The target was an ArnR1-like winged helix-turn-helix domain-containing protein from unclassified Nitrososphaerota.

Target sequence: MKDKKLKIHQEPNTKQIIHKKRQPKRIDLSIISRLLQSLYYNSGIKKTKIAIKCNLSYDKCVLYLNWLEMMELIERQKDEDGFETIVLSQRGSELYKRKLGDN

Starting nanobody binder, numbered sequentially: QLQLVETGGGLVKPGGSLRLSCVVSGFTVRNNIMAWVRQAPGKELEWVSTIIAKFDLIYYEDSVRGRFTISTDNAKNTLYLQMSSLKPEDTAVYYCARSYGFPGGGIEWFDPWGQGTQVTVSS

Modelled complex:
């Protein structure tokens, strides 16, 4: 019953690049800061725990983790039981140490 | 009353260099995700580079990495793209924009974005 909702460059005053996963309509950089901080101090945890620690709904957390992965700031791993866990990439860890640990 | 004005385009021979500038008014470059995108004749928009100046994060499309450098002058609220080792396939209209999405081939919404500046690389 529900069909596709694809918006491409059909609107002359709005430009977009279409070929990727769903994303938030606006990236809140304060949420990015909280996620990077949480992952810096809590490496290798599951997405549900990240959402709880960062006070995000699970769905919102997943969208932001997708964004962080595309920005090469996180990596996905699996624990001993096969569940997905998240760690900072080298770039993500260095970013936190240089830019966010100051406040 | 948001405005982005690109300048610095032109005709250049292969191997040459150009610096594009984008003067921004109505919002601060430092507090936003800023990008360069380009459109070659008859082609789809192609993401070129993204900077998040607040975090000192910089990303490049694979074909321009090592040749292009994105930067900002936050005091002048200006975004730059230094292009070197230019190739005919870099010929396009270049736009600066504020980005809402995932750079690097994801869905990105640009609002606002400029009128663009033409770069032509030809023998």
């Amino acid at each position: 019953m529900k069909d596709k909702k694809l918006k491409i460059h059909q609107e002359p005053n709005t430009k977009q690049i279409i070929h990727k996963k769903r994303q938030p309509k606006r990236i809140d950089l304060s949420i990015i800061s909280r996620l990077l901080q949480s992952l810096y101090y809590n490496s290798g945890i599951k997405k549900t725990k990240i959402a709880i620690k960062c006070n995000l709904s699970y769905d919102k957390c997943v969208l932001y983790l997708n964004w962080l992965e595309m920005m090469e700031l996180i990596e996905r791993q699996k624990d001993e039981d096969g569940f997905e866990t998240i760690v900072l990439s080298q770039r993500g860890s260095e970013l936190y140490k240089r830019k966010l640990g100051d406040n | 009353q948001l405005q982005l004005v690109e300048t610095g385009g032109g005709l250049v021979k292969p191997g040459g260099s150009l610096r594009l500038s984008c003067v921004v008014s109505g919002f601060t470059v430092r507090n936003n995700i800023m990008a360069w995108v380009r459109q070659a004749p008859g082609k789809e928009l192609e993401w070129v580079s993204t900077i998040i100046a607040k975090f000192d994060l910089i990303y490049y499309e694979d074909s321009v990495r090592g040749r292009f450098t994105i930067s900002t002058d936050n005091a002048k609220n200006t975004l730059y793209l230094q292009m070197s080792s230019l190739k005919p396939e870099d010929t396009a209209v270049y736009y600066c924009a504020r980005s809402y999405g995932f750079p690097g081939g994801g869905i990105e919404w640009f609002d606002p974005w400029g009128q663009g500046t033409q770069v032509t690389v030809s023998s």

All structures and binding effects described here were predicted by computation, not measured in a laboratory.

Binder mutant F55Q/Y100F/F102Y had lower predicted affinity than the starting design, which remained the current lead. In the binder's CDR2, F55 had rested against target L29, I32, L95 and L100, while in CDR3, Y100 had met target R26 and F102 target Q23 and M70. The mutant could not be placed reliably. Polar glutamine may have suited the hydrophobic patch poorly, but its effect was not isolated.

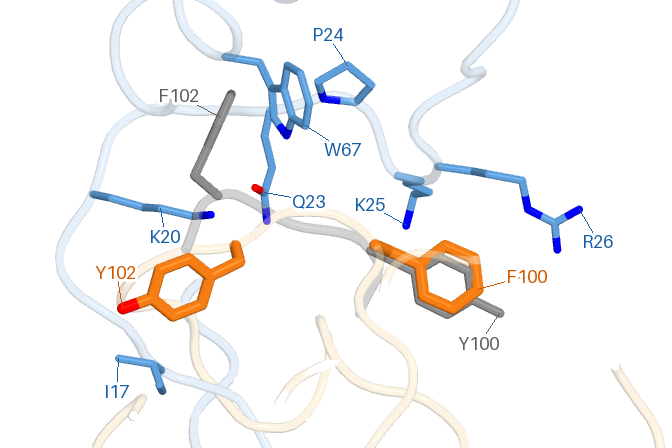
F102Y and Y100F, overlaid on the earlier pose near target Q23, R26 and W67, with old side chains gray, new ones orange and target residues blue. Here and below, any dashes link polar atoms that lie close in one sampled model; only those that persist from model to model count as bonds in the text.

F102S was evaluated for binding, and the prediction was neutral. The binder shifted, but serine kept the backbone hydrogen bond to target Q23 and the contact with M70, suggesting that the ring was dispensable at this stage.

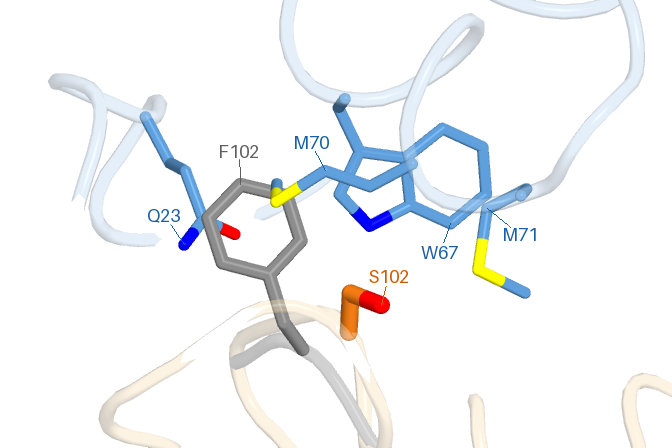
F102S near target Q23, W67 and M70, with the old binder overlaid on the new pose.

The thing to know about I58V/F102Y is that it strengthened the predicted interaction. In CDR2, V58 preserved a backbone hydrogen bond to target R91. Binder Y102 retained target Q23 and M70 and added I8, while a shift brought CDR1 residue I33 against target W67. The extra packing may have helped, and both replacements were carried forward.

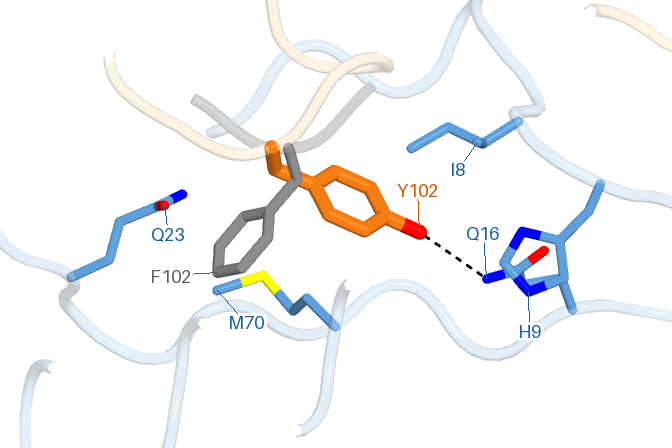
F102Y near target I8, Q23 and M70, with the old binder overlaid on the new pose.

After I33F/W109D, modelled binding deteriorated. The larger binder F33 reached target L29 as well as I27 and W67. In CDR3, however, D109 gave up tryptophan's contact with target Q23, and binder Y102 lost its hydrogen bond to that residue, losses that perhaps outweighed the gain.

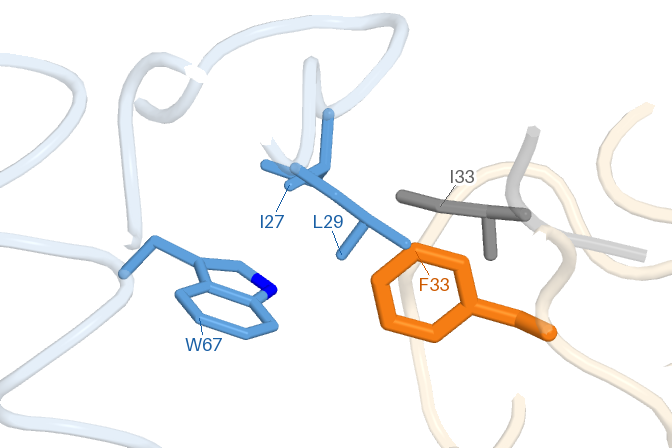
I33F beside target I27, L29 and W67.

Mutant Y100D/P103A had predicted affinity similar to the current lead and was not kept. Binder D100 traded tyrosine's contacts with target K25 and R26 for a hydrogen bond between its backbone and that of target I27. In CDR3, P103 had leaned on target I8 and M71, whereas alanine only grazed M70. New packing of binder L45 and F110 against target I8 may have compensated.

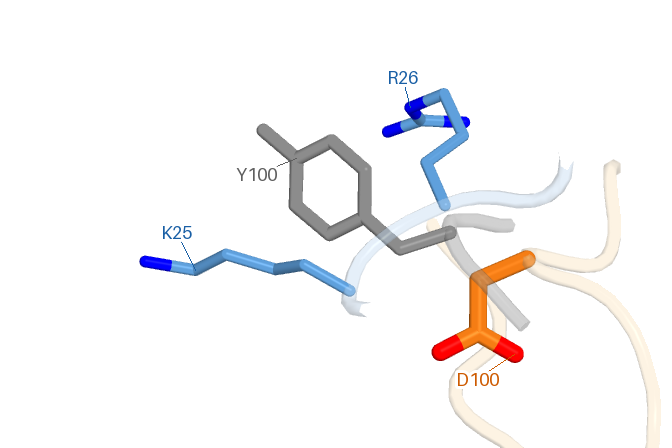
Y100D beside target K25 and R26.

Y59I was assessed alone, and the computed call was unfavorable. This CDR2 tyrosine had hydrogen-bonded to the backbone of target M71 and lain against M71 and R91. Isoleucine, shorter and without a hydroxyl, kept only the M71 packing, and CDR3 lost contacts with target Q23. In this background, apparently too little was gained in return.

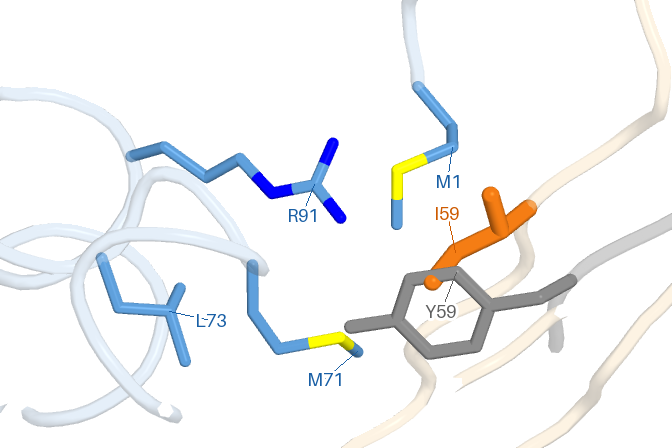
Y59I beside target M71, L73 and R91.

Y102F/W109D left the predicted interaction essentially alone, and the current lead stayed. Both binder positions lost their contacts with target Q23, but F102 kept target M70 and exchanged I8 for I18. The contacts did not explain why these losses cost so little.

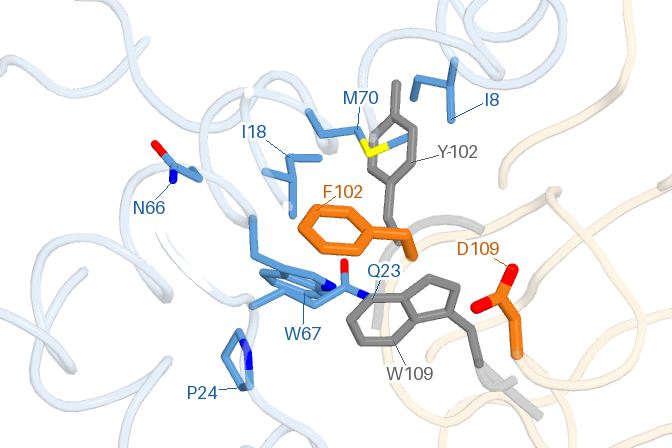
Y102F and W109D near target I8, I18, Q23 and M70.

Following F55L/Y59T/Y100N, predicted binding declined. Binder L55 merely brushed the hydrophobic patch, T59 lost the hydrogen bond to target M71, and N100 exchanged target K25 and R26 for a backbone hydrogen bond with I27. Shrinking these aromatic side chains together probably loosened the fit.

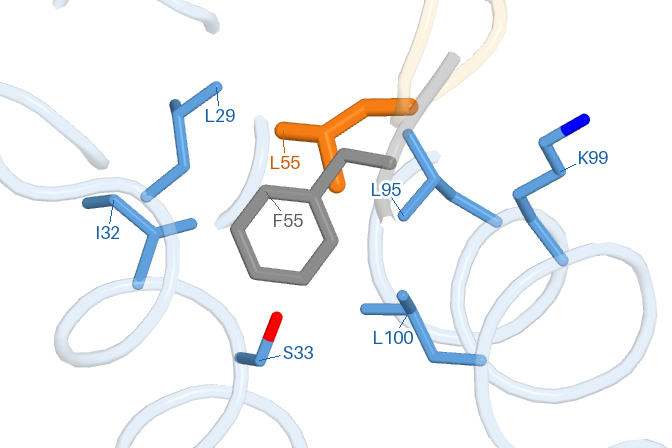
F55L among target L29, I32, L95 and L100.

Mutant K54A/V58P showed higher predicted affinity and became the current lead. In CDR2, alanine retained little of lysine's packing against target L29, and proline lost the backbone hydrogen bond to target R91. The contacts did not account for the gain, although proline restricts the backbone and might have steadied the loop.

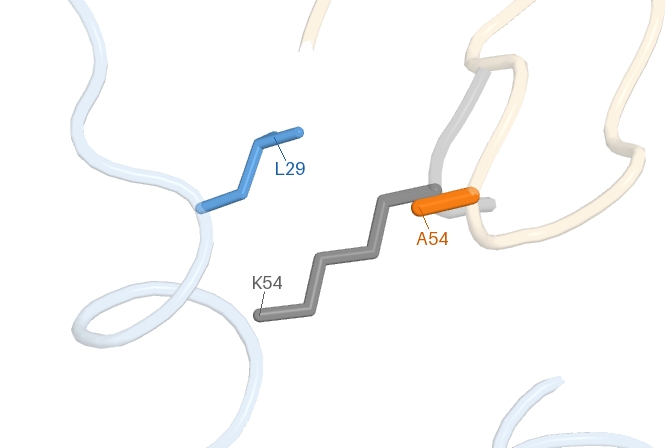
K54A beside target L29.

Y59I/G104R/I107L was evaluated, and the prediction was unfavorable. Binder I59 again lacked the hydrogen bond to target M71 and the packing against R91. In CDR3, R104 found no lasting partner where glycine had skimmed target I8, and position 107 moved from grazing target L6 to packing against H9. The result resembled Y59I alone, though the other replacements could have contributed.

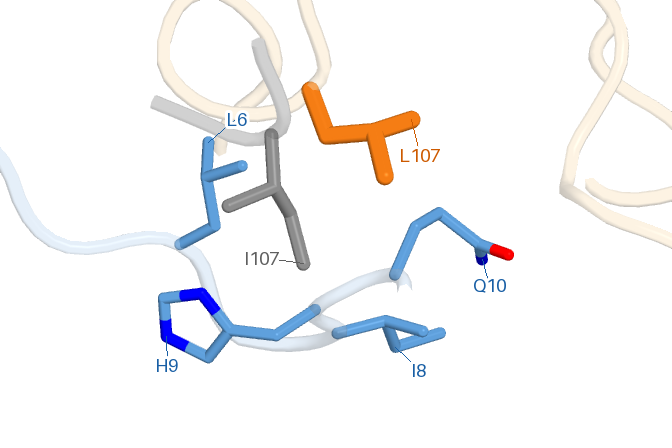
I107L near target L6, I8 and H9, with the old binder overlaid on the new pose.

The main point about F55L/Y100W is that it greatly weakened the predicted interaction. Binder F55 had covered the hydrophobic patch, and Y100 had hydrogen-bonded to target R26 and W67. No dependable arrangement emerged for the mutant, so lost coverage at 55 and excess bulk at 100 both remained possible causes.

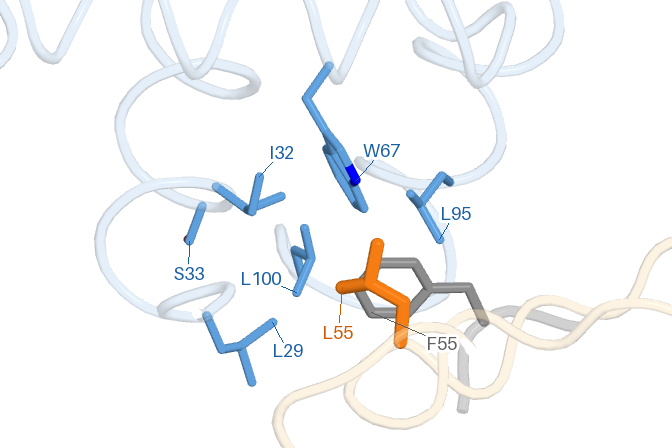
F55L near target L29, I32, W67, L95 and L100.

After Y100D alone, computed binding improved, and the replacement was carried forward. Where tyrosine had hydrogen-bonded to target R26, aspartate formed a salt bridge, and it added hydrogen bonds to target Q23 and I27. Binder Y102 regained its bond to target Q23, and binder P103 settled against target M71. A small acidic side chain seemed well matched to this basic target loop.

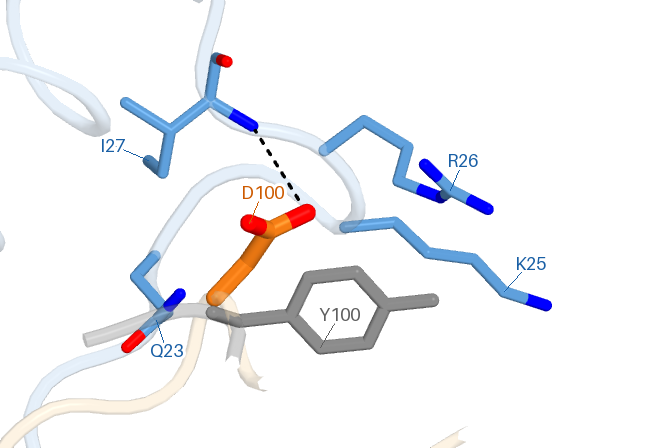
Y100D beside target Q23, K25, R26 and I27.

Mutant I33F/Y59I/W109D had higher predicted affinity and became the current lead. Binder F33 exchanged target W67 for L29, while binder I59 gave up tyrosine's hydrogen bond and lay against target M71 and E72. Binder W109 had touched target Q23 and K25, whereas D109 formed a salt bridge with target R22. As the binder shifted, its L57 gained target M71 and L95, its framework R65 paired with target E72, and its D100 switched from target R26 to R22. Each replacement had appeared in an unfavorable mutant, so the benefit probably depended on the combination or on the replacements already adopted.

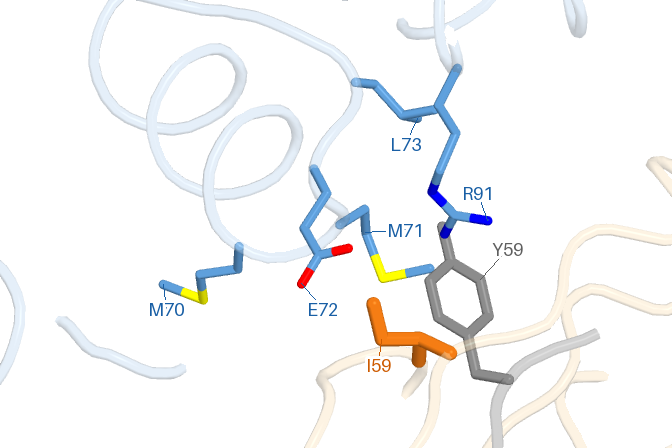
Y59I beside target M71, E72 and R91.

F55I/L57D/Y102N was evaluated, and the computed call was strongly unfavorable. In CDR2, L57 had nestled among target M71, L73, R91 and L95, next to the patch under binder F55. Binder Y102 had spanned the target's R22 to P24 stretch, I27, W67 and M70. The mutant had no reliable placement, plausibly because it removed aromatic packing and put a charge on a largely nonpolar surface.

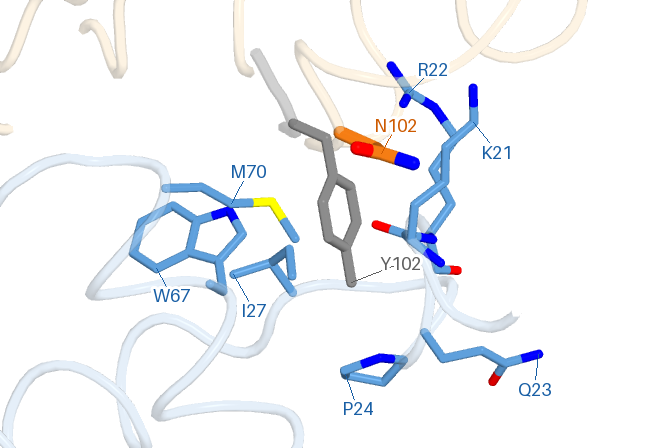
Y102N overlaid on the earlier pose near target R22, Q23, P24, W67 and M70.

A54L/P58T/I59Y sharply weakened the modelled interaction. Binder L54 packed more fully against target L29, but T58 lacked the backbone hydrogen bond to target R91 that proline had by then recovered. Binder Y59 touched target M71 without its former hydrogen bond, and the salt bridge from binder R65 to target E72 disappeared. CDR2 seemed to have been reseated less favorably.

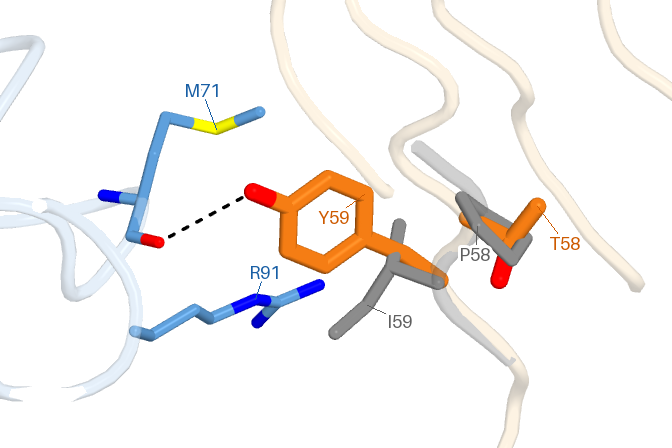
I59Y and P58T near target M71 and R91, with the old binder overlaid on the new pose.

With P103L/D109R, predicted binding deteriorated markedly. Binder L103 added contacts with target Q23 and W67, but binder R109 traded the salt bridge with target R22 for a hydrogen bond to the K25 backbone. CDR2 also lost contacts with target M71, E72 and R91. Either the charge reversal beside a basic loop or the loss of proline's rigidity could have been responsible.

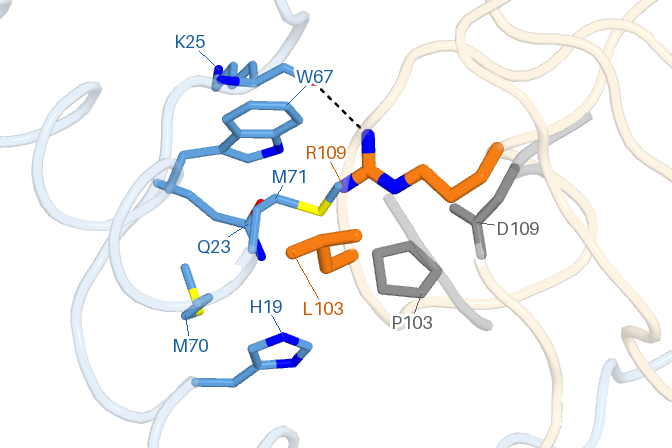
P103L and D109R near target Q23, K25, W67 and M70, with the old binder overlaid on the new pose.

Mutant I59Y/Y102F had far lower predicted affinity than the current lead. Binder Y59 recovered its hydrogen bond to target M71 but left E72, and binder L57 lost target M71 and L95. Binder F102 kept target I27, W67 and M70, yet lost the packing along R22 to P24 and the hydrogen bonds to that backbone. The hydroxyl at 102 may have become important in this pose, though it was not tested separately.

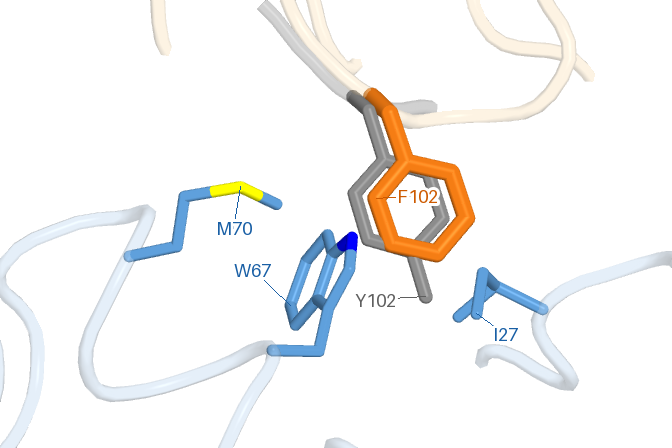
Y102F near target I27, W67 and M70, with the old binder overlaid on the new pose.

The best design overall carried I33F, K54A, I58P, Y59I, Y100D, F102Y and W109D, and was predicted to bind far better than the start.

Final sequence: QLQLVETGGGLVKPGGSLRLSCVVSGFTVRNNFMAWVRQAPGKELEWVSTIIAAFDLPIYEDSVRGRFTISTDNAKNTLYLQMSSLKPEDTAVYYCARSDGYPGGGIEDFDPWGQGTQVTVSS

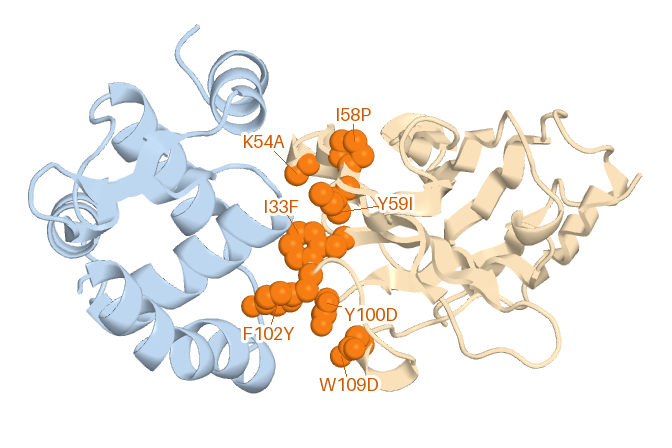
The final complex, with the target pale blue, the binder pale orange and side chains that differ from the start as orange spheres.

The predictions favored a binder that covered the target's helical surface with hydrophobic side chains: F55 on target L29, I32, L95 and L100, L57 on target M71, L73 and L95, and F33 and I52 around target L29. Nearby, binder P58 offered its backbone to target R91, while binder I59 and R65 met target E72. The target's basic loop favored acidic partners, with binder D100 and D109 both pairing with target R22. Binder Y102 linked the two surfaces through ring packing and hydrogen bonds, with P103 alongside on target M70 and M71.

The predictions disfavored mutants that shrank F55, charged L57 or made position 109 positive, although each of these came with other replacements. Preferences at binder positions 33, 59, 102 and 109 appeared to depend on context, so F33, I59 and D109 were favored as a set, on a binder already carrying A54, P58, D100 and Y102.